The target is a DUF3168 domain-containing protein: MNEVGELDILRKAIRVVQGVLGPDVWVADSLPKADDLEANLPAVVVDLLPGSEVAAWGGETITALVDYVTLDVEVVDSSRAKATEVGVKVRRALHQLPFIEGTGVKDVDCPRLSTREEINHRVKVIGTVVDLAVTGP

The starting antibody Fv, numbered sequentially along each chain, is: VH: QVQLVQSGAEVKKPGASVKVSCKAFGYTFTSGFMHWVRQAPGQGLEWVGWIRPSSGSTNYAQKFQGRVTMTRDTSISTAYMELSRLRSDDTAVYYCARAIRPGSPLDIWGQGTMVTVSS VL: DIQMTQSPSSVSASVGDRVTIACRASESISILLNWYQQRPGKAPQLLIYAAYFLQSGVPSRFSGSGSGTDFTLTINSLQPEDFATYYCQQRRDTPLTFGGGTKLEIK

The predicted pose of the binder on its target:
């Protein structure tokens, strides 16, 4: 999967998550500016991580059977309970990706979100790493 | 029914101040943000700033910093925008508009208040 | 500040036409863009949020697309009530900024 294809999938993931969460949840590839962060909670960040390829078997004779697009997903809110409620909806939204035409997404591995390092004492951050299995070109 | 009702038109001289009110109906006034947006005759929309009614905190566009004051009275679900040291290019319709978050869409708008600044 | 540029500034069209309005941001705003419709003498009304999603009550002949810096609003099968001015607005950063507007006029 090339970088253009990965960006297209990222953009579709952001769109799907925004659609499930409605107009009043921040969903983007970056957080609001620090001065605006607390006022724009809940905030969801979906961003690309370096992609990977799962080989059928090893060595220089391998053929790629499945490509993965890997996303980092974070939910930031004023409490862990609120962040968890949003996280459930985000996971539900991402599981819709295989049903969206043109993505090539076949499967979604989205573990439950767990606590991450806090940005500041007034917010809670939970996150996970999501693997999307995609068909090659 | 959710609506925002603004005070009536004002005519002011340069150097004066104007205070526009915006009363909220049909929703919890303290649950979101109130934005102010102005529109000069025949021109586009210009964001002035927002106030958070629950706390009274504000964020003003740099252009208005030092001349605008936004306040609210939560007991009567009313937001206010006061603009001082008026000049002729402040002539505009001033709208209040609600958002749930500062970056949320402006989903409910007041009817607008015409402020005319003339010598 | 993020500058929003709309084109064209005006368009003349007939009932039944398909009209497309463009909006460009000076830097990437992801999908954090809204569209508003303002009929003459009225307050603006929210039409589309997050580049794609129709506000409740907005007819399906309206659609939005784009991400990053380039966005479009499309009206399929123009109706008499659609003759208005349309504004895009970014919501990534304060100050919130609007495009200059596109006035849609009857031909």
């Amino acid at each position: 999967m090339n970088e253009v294809g990965e960006l297209d999938i990222l953009r579709k993931a952001i769109r799907v998550v925004q659609g499930v969460l409605g107009p009043d949840v921040w969903v983007a590839d970056s957080l609001p500016k620090a001065d605006d962060l607390e006022a724009n909670l809940p905030a969801v960040v979906v961003d690309l991580l370096p992609g990977s390829e799962v080989a059928a078997w090893g060595g220089e004779t391998i053929t790629a059977l499945v490509d993965y697009v890997t996303l980092d997903v974070e939910v930031v809110d004023s409490s862990r309970a609120k962040a968890t409620e949003v996280g459930v909806k985000v996971r539900r939204a991402l599981h819709q990706l295989p049903f969206i035409e043109g993505t090539g997404v076949k499967d979604v591995d989205c573990p439950r979100l767990s606590t991450r390092e806090e940005i500041n004492h007034r917010v809670k951050v939970i996150g996970t790493v999501v693997d999307l299995a995609v068909t090659g070109p | 029914q959710v609506q925002l009702v603004q005070s009536g038109a004002e005519v002011k001289k340069p150097g004066a101040s104007v205070k526009v009110s915006c009363k909220a109906f049909g929703y919890t006034f303290t649950s979101g943000f109130m934005h102010w947006v102005r529109q000069a005759p025949g021109q586009g929309l210009e964001w002035v700033g927002w106030i958070r009614p629950s706390s009274g905190s504000t964020n003003y566009a740099q252009k208005f910093q030092g001349r605008v004051t936004m306040t609210r009275d939560t007991s009567i679900s009313t937001a206010y925008m006061e603009l001082s040291r008026l000049r002729s290019d402040d002539t505009a319709v001033y709208y209040c508009a609600r958002a749930i978050r500062p970056g949320s869409p402006l989903d409910i708008w007041g009817q607008g208040t015409m402020v005319t600044v003339s010598s | 500040d993020i500058q929003m540029t709309q084109s064209p500034s005006s368009v003349s069209a007939s009932v039944g036409d398909r009209v497309t309005i463009a909006c460009r941001a000076s830097e990437s705003i992801s999908i954090l863009l809204n569209w508003y419709q303002q009929r003459p003498g009225k307050a603006p009304q929210l039409l589309i949020y997050a580049a794609y999603f129709l506000q409740s009550g907005v007819p399906s002949r309206f659609s939005g697309s784009g991400s990053g810096t380039d966005f479009t609003l499309t009206i399929n099968s123009l109706q008499p009530e659609d003759f208005a001015t349309y504004y895009c607005q970014q919501r990534r950063d304060t100050p919130l900024t609007f495009g200059g507007g596109t006035k849609l006029e009857i031909k």

All structures and effects described here are computed predictions, untested by experiment.

## Design 1: neighbours in CDR-H3

Heavy-chain I100Y/R101K ranks about level with the starting sequence, which remains the parent sequence. Tyrosine lies against target D24 as isoleucine does, and lysine keeps arginine's hydrogen bond to the target L41 backbone. The new side chains appear to do the same jobs as the old.

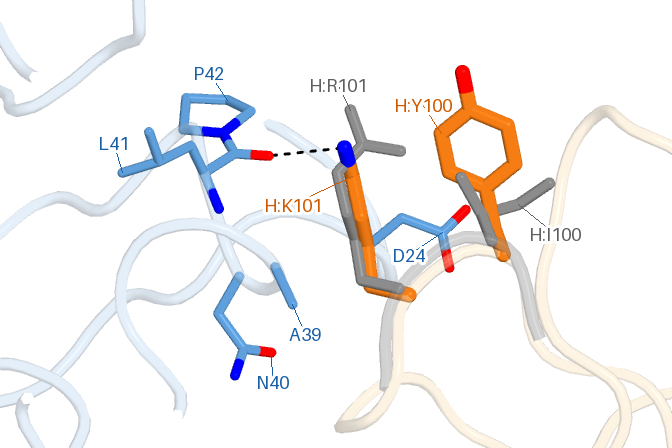
Heavy-chain I100Y/R101K near target D24 and L41, with old side chains gray, new ones orange and target residues blue. Here and below, any dashes link polar atoms that lie close in one sampled model; only those that persist from model to model count as bonds in the text.

## Design 2: two smaller side chains

Heavy-chain P102A with light-chain Y52S is expected to help, and both enter the parent sequence. Alanine keeps proline's contact with target A39 and adds a backbone-to-backbone hydrogen bond, plausibly because it has the amide hydrogen that proline lacks. In CDR-L2, serine replaces tyrosine's packing against target R15 with a hydrogen bond. Either substitution could account for the gain.

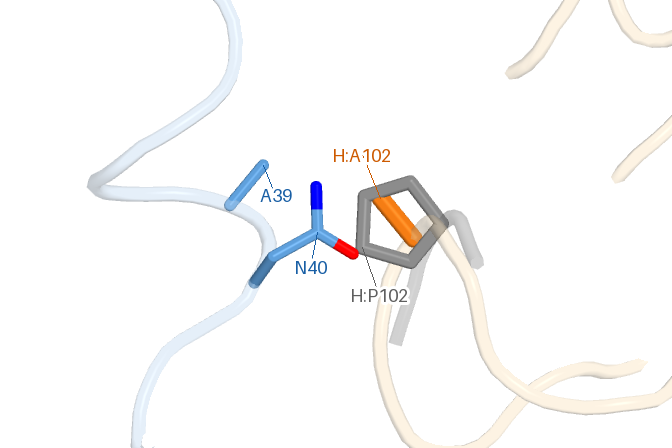
Heavy-chain P102A beside target A39 and N40.

## Design 3: the CDR-H3 glycine

The predicted effect of heavy-chain G103N is positive, and it is carried forward. Glycine offers target N40 only a backbone hydrogen bond. Asparagine preserves it, while its side chain both rests against N40 and hydrogen-bonds to it. This fuller pairing of amide side chains probably explains the improvement.

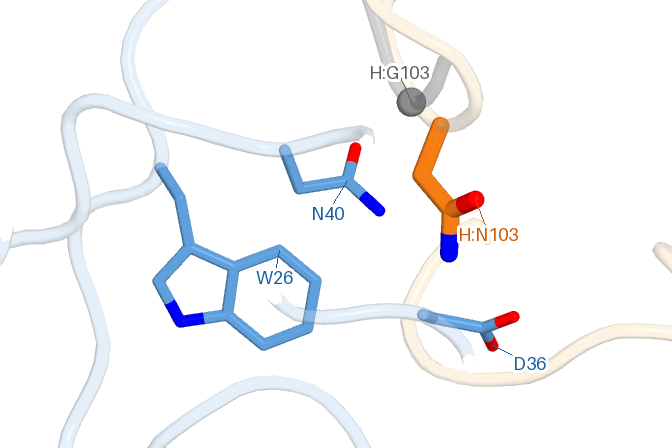
Heavy-chain G103N among target W26, D36 and N40.

## Design 4: a CDR-L3 methyl group

Light-chain T94S leaves the ranking essentially unchanged and is not adopted. Threonine hydrogen-bonds to target D36 and, through its backbone, to target K33, whereas serine only grazes D36. The contacts do not explain why this loss is tolerated.

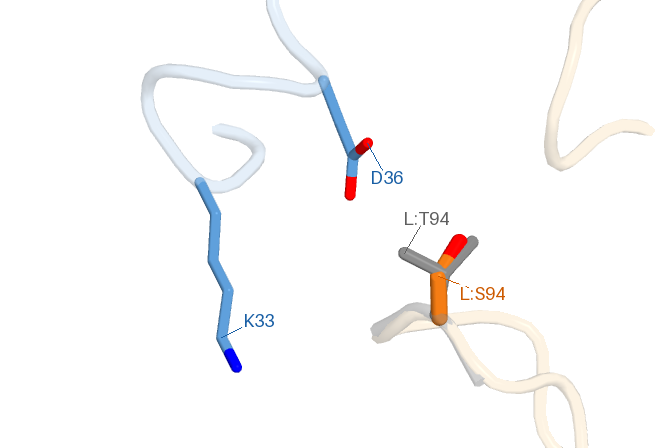
Light-chain T94S with target K33 and D36.

## Design 5: both CDR3 loops

Heavy-chain P105Q with light-chain R92Y ranks worse, so the parent sequence stands. Glutamine adds a hydrogen bond to the target P23 backbone. Tyrosine sits more fully against target W26 than arginine does and bonds to target S30. However, heavy-chain N103 loses its side-chain hydrogen bond to target N40, and heavy-chain R101 and S104 loosen around target D24. Disturbance along CDR-H3 may outweigh the local gains.

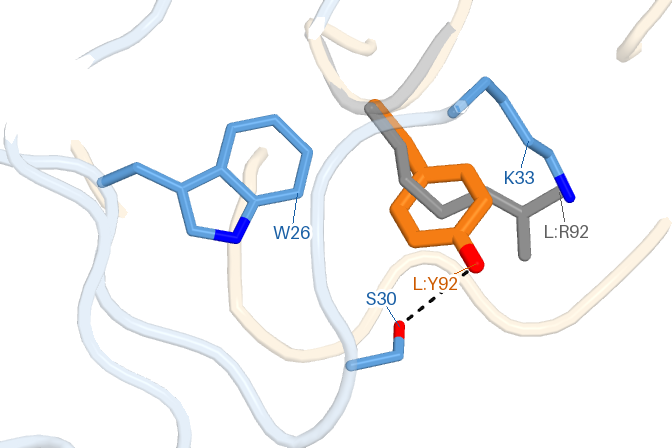
Light-chain R92Y near target W26, S30 and K33.

## Design 6: resizing nonpolar side chains

Heavy-chain A102M with light-chain L32V is predicted to impair binding severely and is dropped. Methionine keeps the backbone bond with target A39 and spreads onto target D36 and N40, but heavy-chain N103 and light-chain T94 lose hydrogen bonds there. In CDR-L1, the shorter valine gives up most of leucine's packing against target W26 and A28. Crowding at one site and a gap at the other may both contribute.

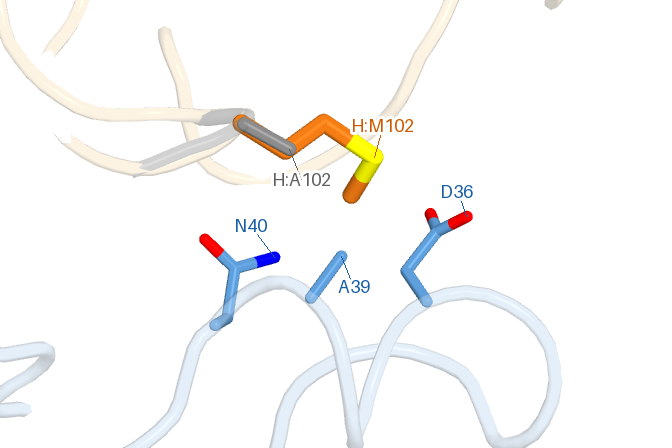
Heavy-chain A102M beside target D36, A39 and N40.

## Design 7: loops and framework

Combining heavy-chain F33M with light-chain L32I/Y49W/D93E is expected to hurt, and none is kept. Methionine loses phenylalanine's contact with target A39, and isoleucine retains target W26 but not A28. The framework tryptophan extends to target G22, and glutamate forms a salt bridge with target K33, but these additions apparently fail to offset the lost nonpolar packing.

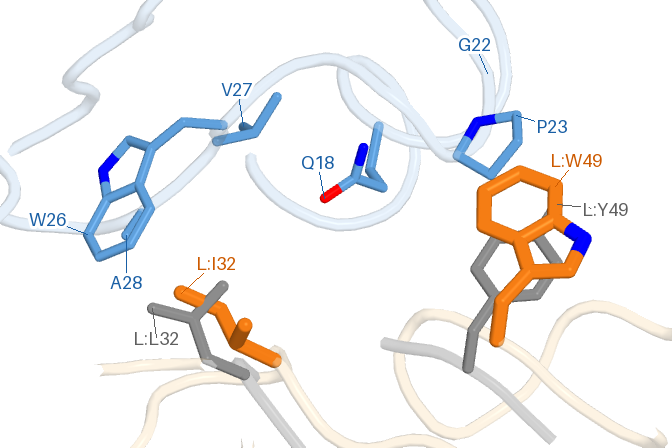
Light-chain L32I/Y49W with target G22, P23, W26 and A28.

## Design 8: charge and size

Heavy-chain N103E/S104L with light-chain I31T/R91G has a negative predicted effect and is set aside. Glutamate loses asparagine's side-chain hydrogen bond to target N40 and approaches target D36, where like charges probably repel. Leucine cannot reproduce serine's hydrogen bond to target D24, and threonine largely relinquishes isoleucine's contacts with target I14 and Q18. Glycine replaces an arginine that only skims the target. No substitution can be singled out.

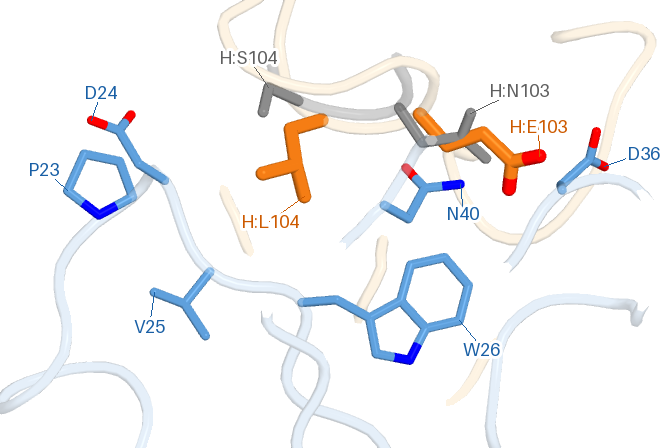
Heavy-chain N103E/S104L near target D24, V25, D36 and N40.

## Design 9: the CDR-H3 serine

On its own, heavy-chain S104L ranks worse, so serine stays. Leucine still touches target D24, but without a hydrogen bond. Heavy-chain R101 also loses contact with D24, and light-chain S52 loses its bond to target R15. A bulky hydrophobic group probably fits poorly beside this aspartate.

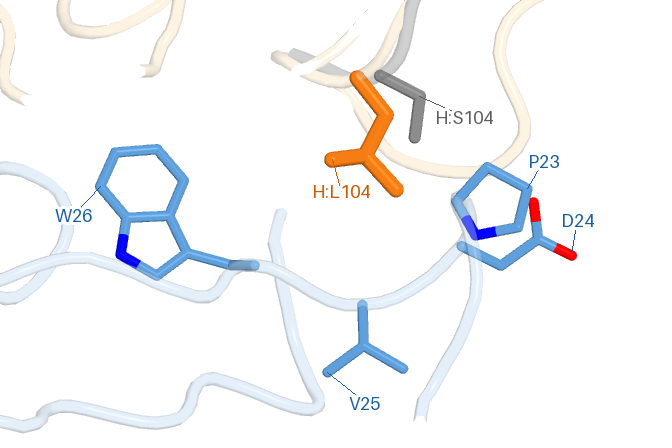
Heavy-chain S104L alongside target P23, D24, V25 and W26.

## Design 10: adding a charge to CDR-H3

Heavy-chain I100R is predicted to be neutral, leaving the parent sequence as it is. Arginine maintains isoleucine's packing against target D24 and adds a salt bridge. The cost of desolvating and ordering a long, charged side chain may cancel that attraction.

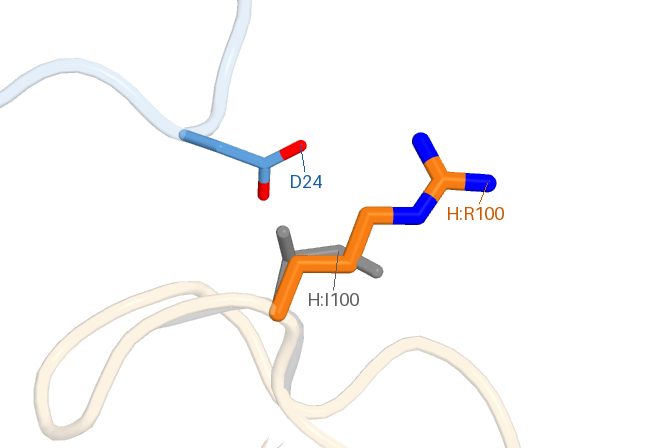
Heavy-chain I100R next to target D24.

## Design 11: three arginines and a leucine

Heavy-chain R101H with light-chain L32F/R91K/R92K ranks far worse and is discarded. In the parent sequence, heavy-chain R101 meets target D24 and the L41 backbone, light-chain L32 covers target W26 and A28, and the light-chain arginines make only glancing contact. The variant cannot be placed reliably on the target, so its contacts offer no explanation.

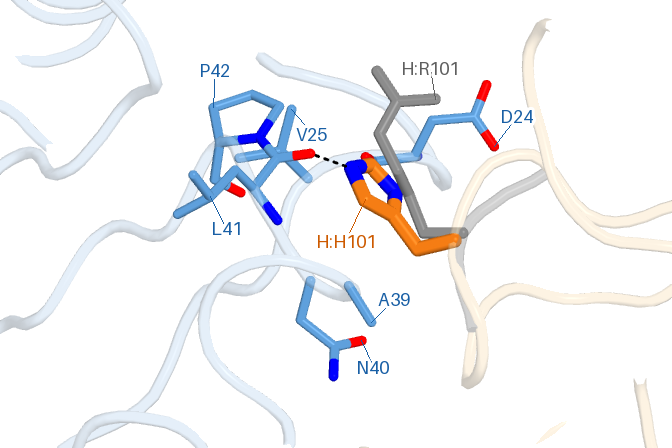
Heavy-chain R101H with target D24, N40, L41 and P42.

## Design 12: the CDR-L3 aspartate

Light-chain D93S makes no appreciable difference to predicted binding and is not retained. Serine rests against target K33 just as aspartate does, suggesting that a negative charge is dispensable here. Elsewhere, light-chain R91 gains a hydrogen bond to target Q18, while heavy-chain N103 loses its side-chain bond to target N40.

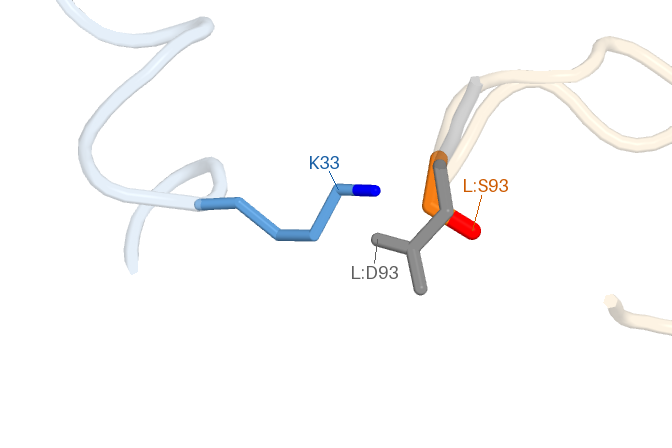
Light-chain D93S beside target K33.

## Design 13: across three loops

The predicted effect of heavy-chain N103G/S104L with light-chain I31T/R92F is strongly negative, and the parent sequence is unchanged. Glycine and leucine surrender the hydrogen bonds to target N40 and D24, and threonine only brushes target I14. Phenylalanine settles against target W26, but that seems too little to compensate for loosening several sites at once.

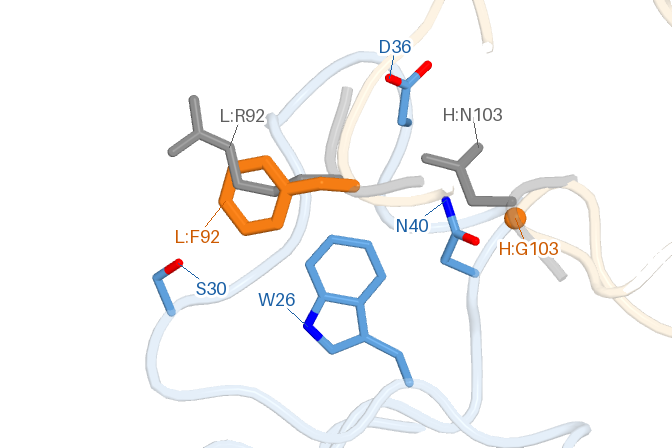
Heavy-chain N103G and light-chain R92F among target W26, S30, D36 and N40.

## Design 14: a larger ring in CDR-L2

Light-chain F53W ranks on a par with the parent sequence, which keeps phenylalanine. Both rings lie against target R15 and G19. Tryptophan exchanges contact with target Q18 for a hydrogen bond to the R15 backbone, apparently an even trade on this helix.

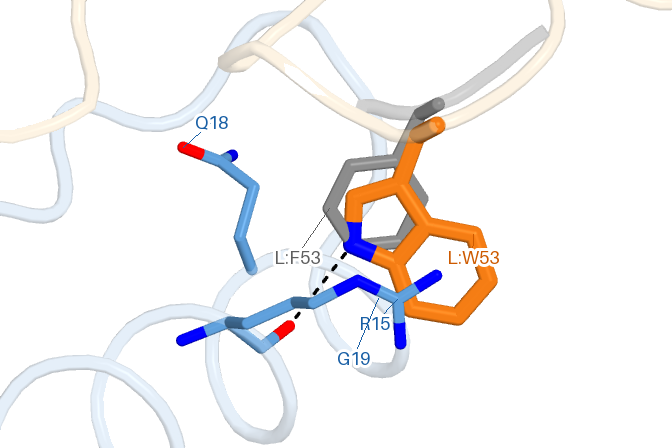
Light-chain F53W near target R15, Q18 and G19.

## Design 15: similar side chains and a glycine

Heavy-chain S104T with light-chain I31V/Y49F/R91G is predicted to improve binding, and all four are adopted. Threonine stays against target D24 without serine's hydrogen bond, so leucine's earlier penalty may owe more to bulk than to that bond. Valine keeps contact with target I14, phenylalanine keeps target P23, and glycine removes a loosely engaged arginine.

Nearby, light-chain S30 gains a hydrogen bond to the target D29 backbone, and light-chain T94 adds packing and a backbone bond to target D36. The light-chain loops may be seating better, though no single substitution can take the credit.

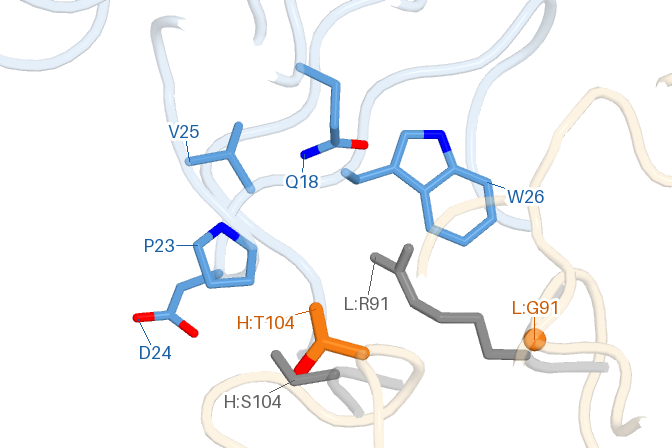
Heavy-chain S104T and light-chain R91G with target Q18, P23, D24 and W26.

## The resulting antibody

Design 15 is the best overall and ranks far better than the start. It carries heavy-chain P102A/G103N/S104T and light-chain I31V/Y49F/Y52S/R91G: VH: QVQLVQSGAEVKKPGASVKVSCKAFGYTFTSGFMHWVRQAPGQGLEWVGWIRPSSGSTNYAQKFQGRVTMTRDTSISTAYMELSRLRSDDTAVYYCARAIRANTPLDIWGQGTMVTVSS VL: DIQMTQSPSSVSASVGDRVTIACRASESISVLLNWYQQRPGKAPQLLIFAASFLQSGVPSRFSGSGSGTDFTLTINSLQPEDFATYYCQQGRDTPLTFGGGTKLEIK

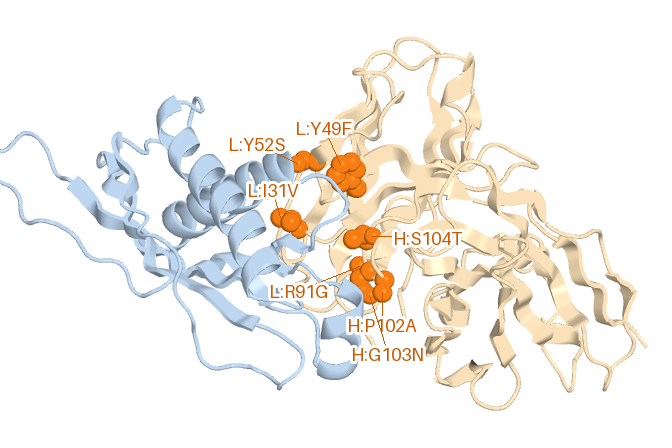
The final complex, with the target pale blue, the antibody pale orange and side chains that differ from the start as orange spheres.

The predictions favor a CDR-H3 that fits closely around target A39 and N40. On the heavy chain, that means a small residue with a free backbone amide at 102, asparagine at 103 (the only gain shown in isolation) and compact serine or threonine at 104, beside target D24. Arginine or lysine at heavy-chain 101 reaches the target L41 backbone, while position 100 is permissive.

On the light chain, they favor an aliphatic residue at 31 against target I14, leucine at 32 across target W26 and A28, and aromatic rings at 49 and 53 against target P23 and the R15 helix. Light-chain S52 and G91 have support only in combination with other substitutions.

They argue against leucine at heavy-chain 104 and, less directly, against bulk at heavy-chain 102, an acid near target D36 and replacing light-chain L32. An added hydrogen bond or salt bridge does not by itself ensure better predicted binding, especially when neighbouring contacts are lost.